A nanobody against Deinococcus 7,8-dihydroneopterin aldolase

The surface we are going to look at is a patch of helices and loops on 7,8-dihydroneopterin aldolase from Deinococcus. The binder that covered it was a nanobody of 125 residues, a single antibody domain with three variable loops, CDR1, CDR2 and CDR3.

Here is the target sequence: MNSRVVLQGLEFFARHGVFAAETELGARFVVDAELHYPFADLNDDLSGAVNYAEAYALIAQLVTQERFDLIETLAARIARGLLAAHLPLQRVTVRVHKPAAPVAGIFRDIYAELTLDRETQSA

And here is the nanobody we started from: EVQLLESGGGLVQPGGSLRLSCAASGRTFEAGIMGWFRQAPGKGREFVATIRTFIGTTYYGDSVKGRFTISRDNSKNTAYLQMNSLRAEDTAVYYCAAGPVTGGIQTKPGEYYYWGQGTQVTVSS

Predicted structure:
């Protein structure tokens, strides 16, 4: 199955990180989410699809209303949340970008990426 | 797991009002949709109302549209059903339900994973 809807470049202001400047001042975070589910049998019927407005709202809630030390943890939280909340999803890929990461260096971006599959034995 | 606890049922006169509450606990993230169903004696569970947890979109059964309002308090993980202009035919056990969402409108009981134990609403003189 290779079909997906992508929420790309979702921007948020949040306070994730271990350094005082991050938690006191906050920073811009960018999230991408690839929502993998079958398209072939939708029959133009919403019941088999993911509502991407709801997926966006869930991501926004996690990014802005929870706080984590690590973007890896935030990425995992988003991925598990999307799979738990959206029944048609079979796989999700989440990228959490931290372009203003407090690293002494010159770079365009730093991000964490996670791909999760739905467990077939979850009932 | 999501645990659901209903409250607010009771006896009310025709034309009266009642507010039901459904508090969700546990893995509440799996409650992307919350709703109410009702069951009168000898009948199946009838769809009453539903609310999308994250975007707040609501949908109502035809028999209650205009009289009932579903809402949610995001800070308390609690859904509410405000029931106005109550009639004898609204008498039933009201069940709170929750589960993951699809893109469609989820009006069938089988589309919900978690259920409360129900609260009785009786409308009589």
């Amino acid at each position: 199955m290779n079909s997906r809807v992508v929420l790309q470049g979702l921007e948020f202001f949040a306070r994730h990180g271990v350094f005082a400047a991050e938690t006191e001042l906050g920073a811009r975070f960018v999230v991408d989410a690839e929502l993998h589910y079958p398209f072939a049998d939708l029959n133009d019927d919403l019941s088999g699809a993911v509502n991407y407005a709801e997926a966006y709202a869930l991501i926004a809630q996690l990014v802005t209303q929870e706080r984590f030390d690590l973007i890896e943890t935030l990425a995992a939280r988003i991925a598990r949340g999307l799979l738990a909340a959206h029944l048609p999803l079979q796989r999700v890929t989440v990228r959490v970008h931290k372009p203003a990461a407090p690293v002494a260096g010159i770079f365009r971006d730093i991000y964490a990426e996670l791909t999760l599959d739905r467990e077939t034995q979850s009932a | 797991e999501v645990q659901l606890l209903e409250s607010g049922g009771g006896l009310v006169q025709p034309g009266g009002s009642l507010r039901l509450s459904c508090a969700a606990s546990g893995r509440t993230f799996e409650a992307g949709i919350m709703g109410w169903f009702r069951q009168a004696p000898g009948k199946g569970r009838e769809f009453v109302a539903t609310i999308r947890t994250f975007i707040g979109t609501t949908y109502y059964g035809d028999s209650v549209k205009g009289r009932f309002t579903i809402s949610r308090d995001n800070s308390k993980n609690t859904a509410y059903l405000q029931m106005n202009s109550l009639r004898a035919e609204d008498t039933a056990v009201y069940y709170c339900a929750a589960g993951p969402v699809t893109g469609g409108i989820q009006t069938k009981p089988g589309e919900y994973y978690y259920w409360g134990q129900g609260t009785q609403v009786t409308v009589s003189s």

Every structure here was predicted, and each verdict on binding was calculated from the modelled interface rather than measured. Positions are counted straight along each chain, without an antibody numbering scheme. A script chose the substitutions, and each candidate was built on the best design up to that point, which I will call the baseline.

1. We began with T to R at position 102, in the nanobody's CDR3, and versus the baseline it was predicted to bind worse. A small polar side chain had become a long, positively charged one. Neither the starting design nor this candidate could be placed on the target with confidence, so I have no reliable contacts to explain the difference.

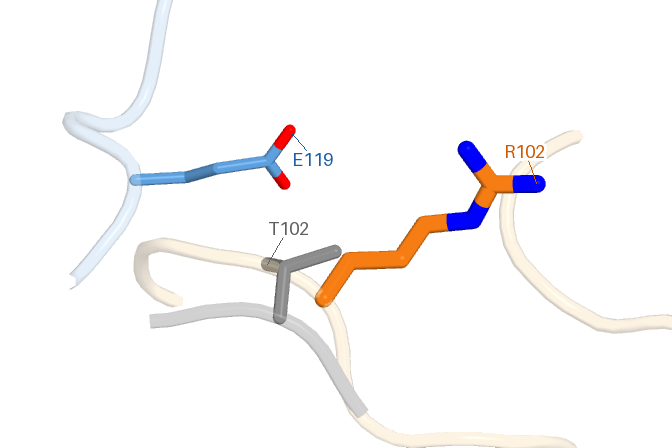
T to R at position 102 is shown near target E119, with the old binder laid onto the new pose, the old side chain in gray, the new one in orange and target residues in blue. Here and below, any dashes link polar atoms that lie close in one sampled model; the text counts only contacts that most of the models share.

2. Next came three substitutions together: F to W at position 29 in CDR1, and V to K at position 101 and T to M at position 102 in CDR3. Relative to the baseline, predicted binding deteriorated. All three side chains grew, and one gained a charge. The pose remained uncertain, and we could not assign the loss to any one of them.

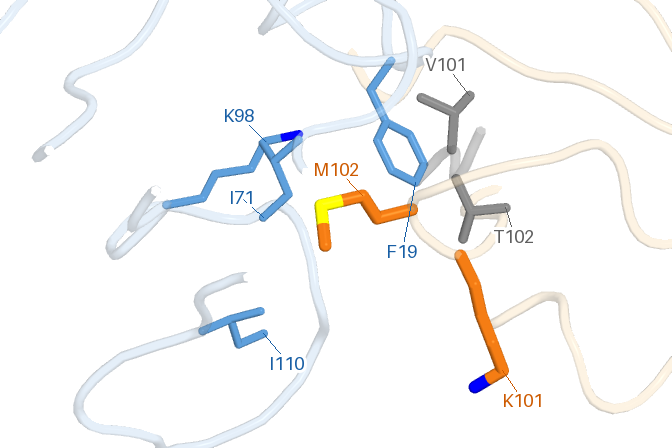
T to M at position 102 and V to K at position 101 are shown with target F19, I71, K98 and I110, the old binder laid onto the new pose.

3. Against the baseline, F to Y at position 54, in CDR2, likely tied on binding. This kept the aromatic ring and added only a hydroxyl group. The nanobody still had no dependable placement, so the tie told us little about the ring's surroundings, and we kept the starting design.

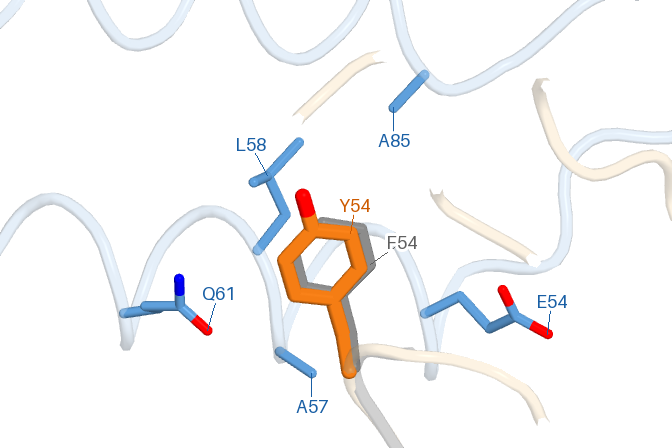
F to Y at position 54 is shown with target E54, A57, L58, Q61 and A85.

4. This candidate changed all three loops, with G to T at position 32, F to H at position 54 and V to F at position 101. Its complex was likely looser than the baseline's. Once again the model settled on no clear arrangement, and the three effects could not be separated.

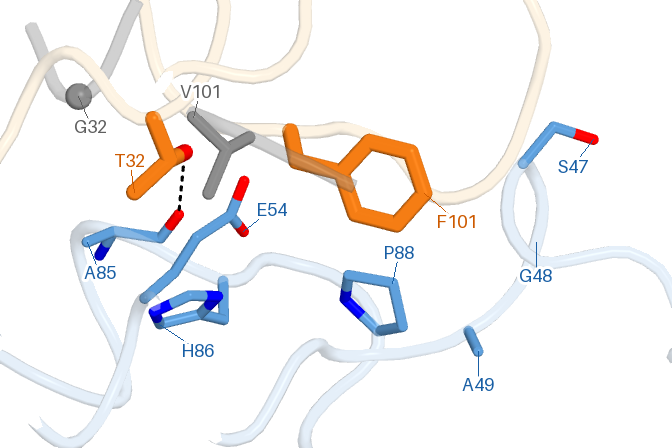
V to F at position 101 and G to T at position 32 are shown with target S47, G48, A49, E54, A85, H86 and P88.

5. Versus the baseline, I to L at position 55, in CDR2, was expected to bind worse. These side chains are equally large and both hydrophobic, differing in where they branch. With no trustworthy pose before or after, the contacts offered no explanation, and the isoleucine stayed.

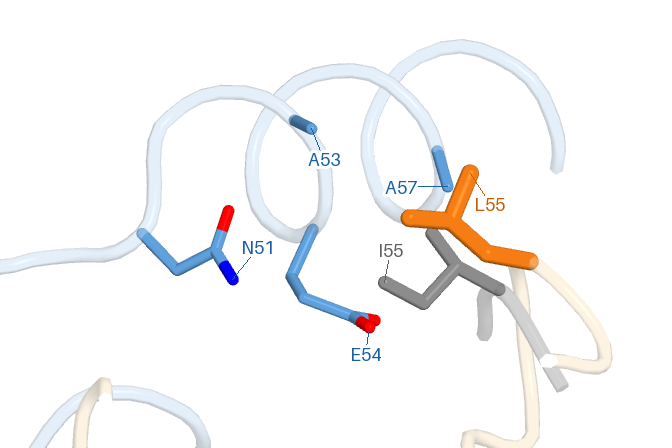
I to L at position 55 is shown with target N51, A53, E54 and A57.

6. Then came G to P at position 32, in CDR1, and predicted binding improved greatly. For the first time the nanobody took up a credible position, with its P32 resting against A85 on a target helix. Glycine leaves a backbone very free, whereas proline's ring restricts it. My inference is that the proline held CDR1 in a suitable shape while offering a small nonpolar surface to the alanine. This candidate became the baseline.

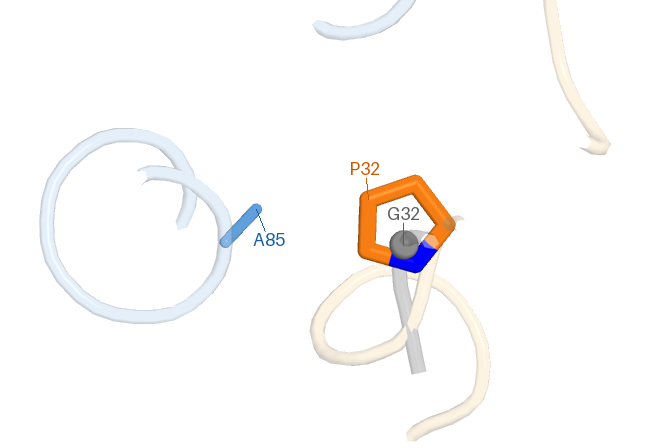
G to P at position 32 is shown with target A85.

7. Against that new baseline, T to M at position 102, now on its own, likely lost on binding by a wide margin. The nanobody's T102 had nestled against target S47, L87 and P88, and with methionine the pose became unreliable again. Methionine is longer and has no hydroxyl. Together with the earlier arginine, this suggested that long side chains fit poorly here.

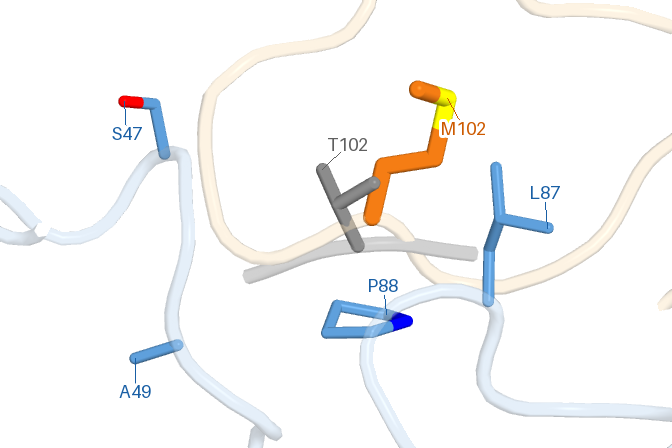
T to M at position 102 is shown with target S47, A49, L87 and P88.

8. With R to W at position 52, in CDR2, the complex was likely far looser than the baseline's. The nanobody's R52 had lain against target E54 and formed a salt bridge with it, a pairing of opposite charges. Tryptophan is bulky and neutral and cannot make that pairing, and the model no longer placed the binder convincingly. From this candidate alone, either the lost charge or the added bulk could have been responsible.

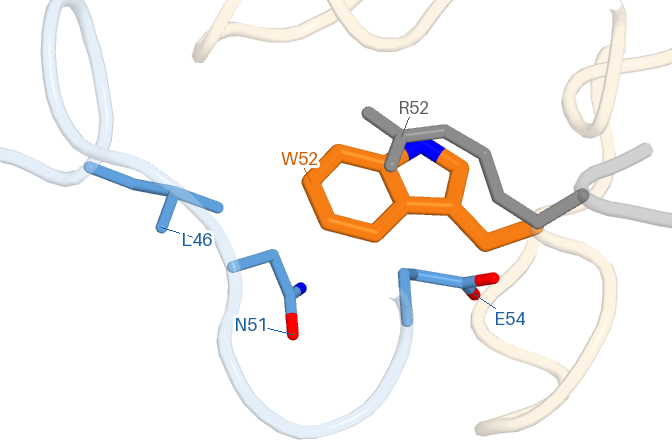
R to W at position 52 is shown with target L46, N51 and E54.

9. Versus the baseline, P to N at position 100, in CDR3, was predicted to bind much worse. The proline had sat against target A85 and L87, both nonpolar, and the asparagine version had no well-defined pose. Asparagine would bring a polar amide to that hydrophobic spot and also loosen the backbone. Either effect could plausibly have unsettled the loop.

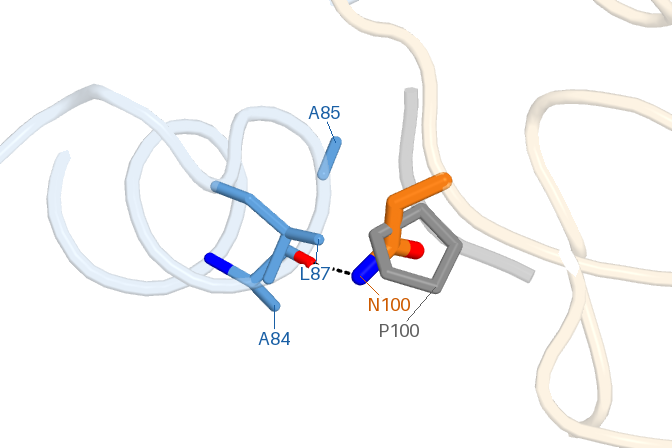
P to N at position 100 is shown with target A84, A85 and L87.

10. We returned to CDR2 with R to N at position 52, and predicted binding deteriorated sharply. The salt bridge to target E54 was gone, and so was any confidence in the placement. Asparagine is small and polar, so excess bulk could not explain this one. What it shared with tryptophan was the absence of a positive charge on a long, flexible arm, which was probably what mattered.

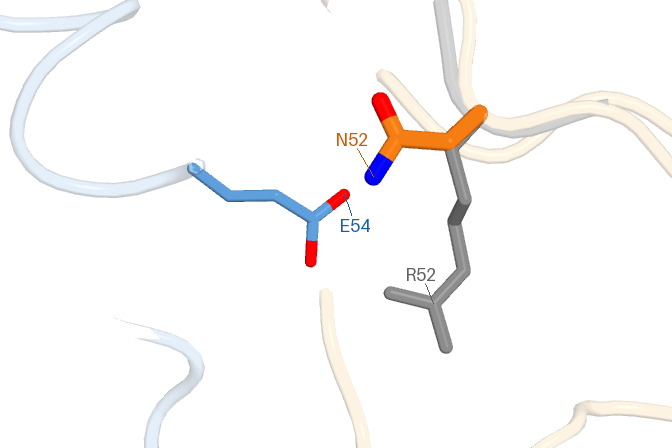
R to N at position 52 is shown with target E54, the variant laid onto the earlier design's pose.

11. This candidate combined I to A at position 33, F to A at position 54 and T to S at position 102, and against the baseline it likely won on binding. Binder position 33, in CDR1, made no consistent target contact in either form. In CDR2, F54 had leaned on target A57, L58 and Q61, whereas the alanine only grazed A57. In CDR3, S102 kept the contact with target P88, gave up L87, and made a hydrogen bond to the backbone of S47. Elsewhere, the binder's F29 gained contact with target L58, and its V101 stopped packing against target H86. Perhaps removing one ring from L58 let another settle there, but no single substitution could claim the gain. All three were carried into the new baseline.

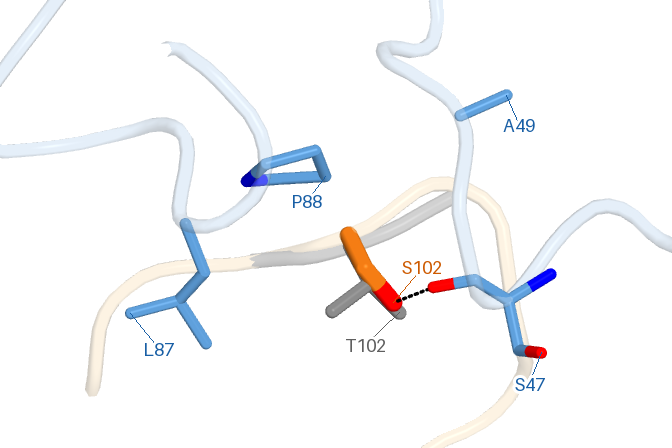
T to S at position 102 is shown with target S47, A49, L87 and P88.

12. With F to Y at position 29, in CDR1, the complex was likely tighter than the baseline's. The phenylalanine had been lying against target L58, L62 and G81. Tyrosine kept all of these and reached target Q61 as well. An aromatic ring suits leucines and can approach closely over a glycine, and the hydroxyl probably extended it toward a more polar edge, although no hydrogen bond was evident. The tyrosine joined the baseline.

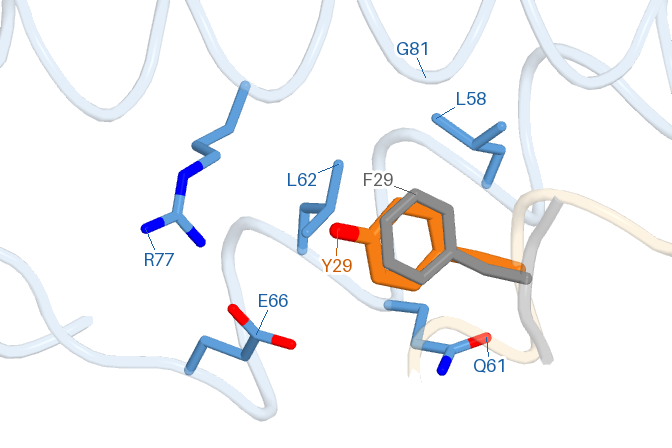
F to Y at position 29 is shown with target L58, Q61, L62, E66, R77 and G81.

13. Versus the baseline, E to D at position 111, in CDR3, was predicted to bind about equally well. The side chain shortened by one carbon and kept its negative charge. Neither version held a lasting contact with the target, which fitted the tie, and the baseline stood.

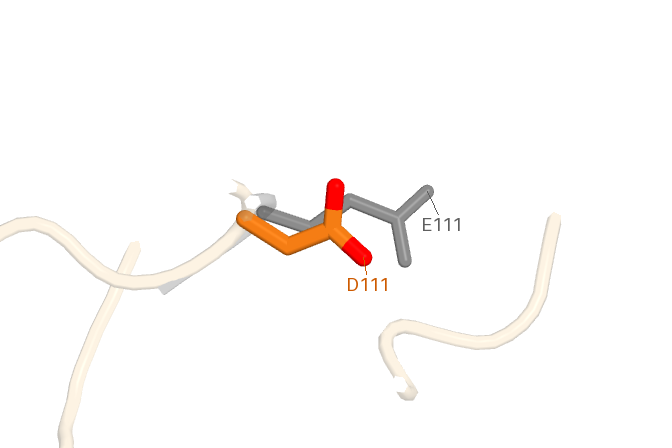
E to D at position 111 is shown with no target residue near enough to draw.

14. For G to T at position 103, also in CDR3, predicted binding remained essentially unchanged. The glycine had made backbone-to-backbone hydrogen bonds with target L46 and A49, while the threonine instead pressed against target G48. Nearby, the binder's V101 regained target H86 and its S102 let go of target P88. The loop seemed to have traded one set of contacts for another of similar value, and we kept the glycine.

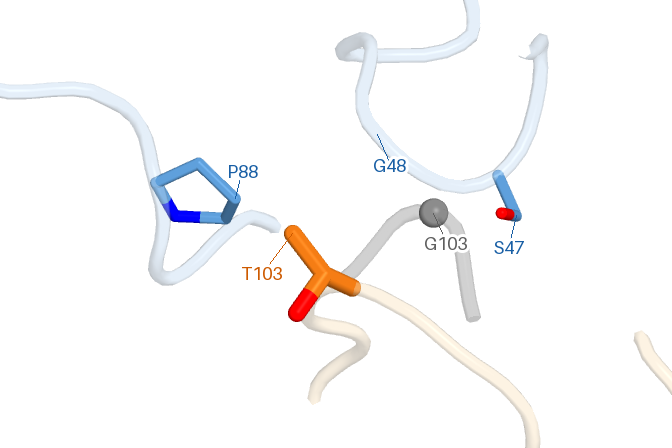
G to T at position 103 is shown with target S47, G48 and P88, the old binder laid onto the new pose.

15. Against the baseline, Y to Q at position 113, near the end of CDR3, likely tied on binding. The tyrosine had only brushed target L87, and the glutamine made no regular contact. A large aromatic residue at the fringe apparently contributed little. The substitution was not kept.

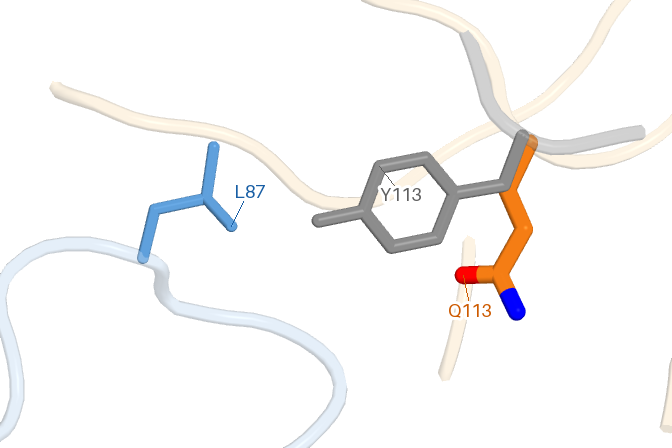
Y to Q at position 113 is shown with target L87.

16. With R to Y at position 52, the complex was likely far looser than the baseline's. This time there was a pose to inspect, and the salt bridge to target E54 had dwindled to a glancing touch. The binder's T53 and A54 gained backbone hydrogen bonds to that glutamate, and its A54 met target A53. However, binder Y29 lost target G81, binder I55 lost target E54, and binder S102 lost target P88. Three different neutral replacements had now fared badly, which strengthened the inference that the charge pair anchored the interface.

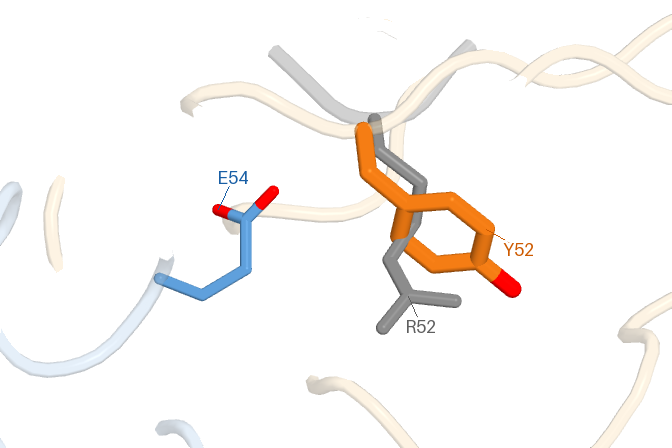
R to Y at position 52 is shown with target E54.

17. This candidate carried three CDR3 substitutions, G to T at position 104, E to D at position 111 and Y to Q at position 113, and it was expected to bind about as well as the baseline. The glycine had skimmed target L46 and S47, and the threonine sat more firmly on S47. Binder position 111 stayed out of contact, and position 113 lost its light touch on target L87. The binder's R27 also came up against target R77, a meeting of like charges. None of this amounted to a gain, so the baseline stayed.

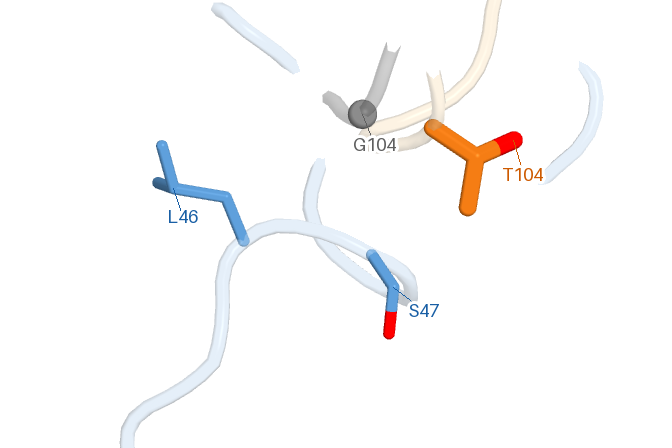
G to T at position 104 is shown with target L46 and S47.

18. For G to T at position 104 alone, predicted binding held at about the baseline's level. The threonine again replaced faint contacts with target L46 and S47 by closer packing on S47. All three parts of the previous candidate had now tied separately, so that result was unlikely to conceal a large gain cancelled by a large loss. We retained the glycine.

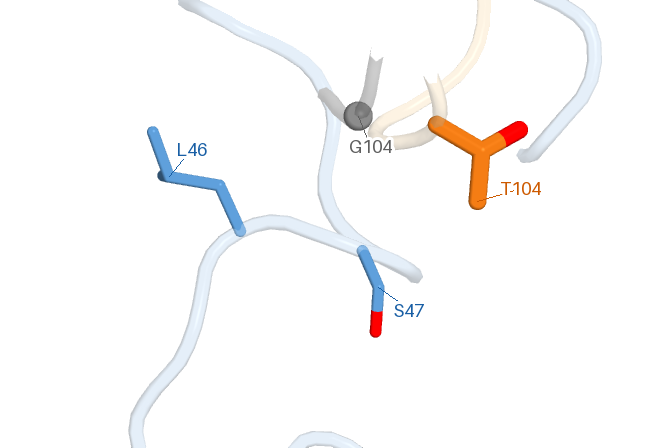
G to T at position 104 is shown with target L46 and S47.

The best design overall was therefore candidate 12. It carried F to Y at position 29, G to P at position 32, I to A at position 33, F to A at position 54 and T to S at position 102. It was predicted to bind far better than the start, though confidence in its modelled interface was only moderate.

Here is its sequence: EVQLLESGGGLVQPGGSLRLSCAASGRTYEAPAMGWFRQAPGKGREFVATIRTAIGTTYYGDSVKGRFTISRDNSKNTAYLQMNSLRAEDTAVYYCAAGPVSGGIQTKPGEYYYWGQGTQVTVSS

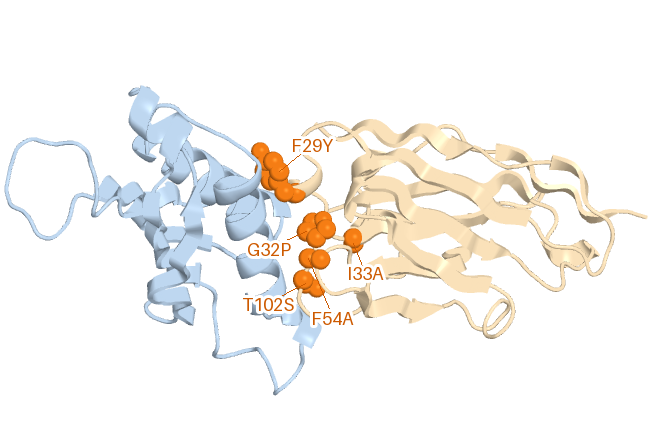
The whole final complex is shown with the target in pale blue, the binder in pale orange and the side chains that differ from the start as orange spheres.

So what does this target want from a binder? In CDR1, the predictions favored proline at position 32, against target A85, and tyrosine over phenylalanine at position 29, across target L58, Q61, L62 and G81. In CDR2, they strongly favored arginine at position 52, paired with target E54, with the binder's I55 packed against the same glutamate. Alanines at binder positions 33 and 54 belonged to a favorable combination, but their individual worth remained unknown.

In CDR3, the predictions favored proline at position 100, on target A85 and L87, and a small hydroxyl-bearing residue at position 102, beside target S47 and P88. The backbone took part too, with binder V101 hydrogen-bonded to target A85 and L87, and binder G103 to target L46 and A49. Binder positions 103, 104, 111 and 113 tolerated the substitutions tried, without predicted benefit. The things to avoid, on these predictions, were a neutral residue at binder position 52, a long side chain at 102, and a polar residue such as asparagine in place of the proline at 100.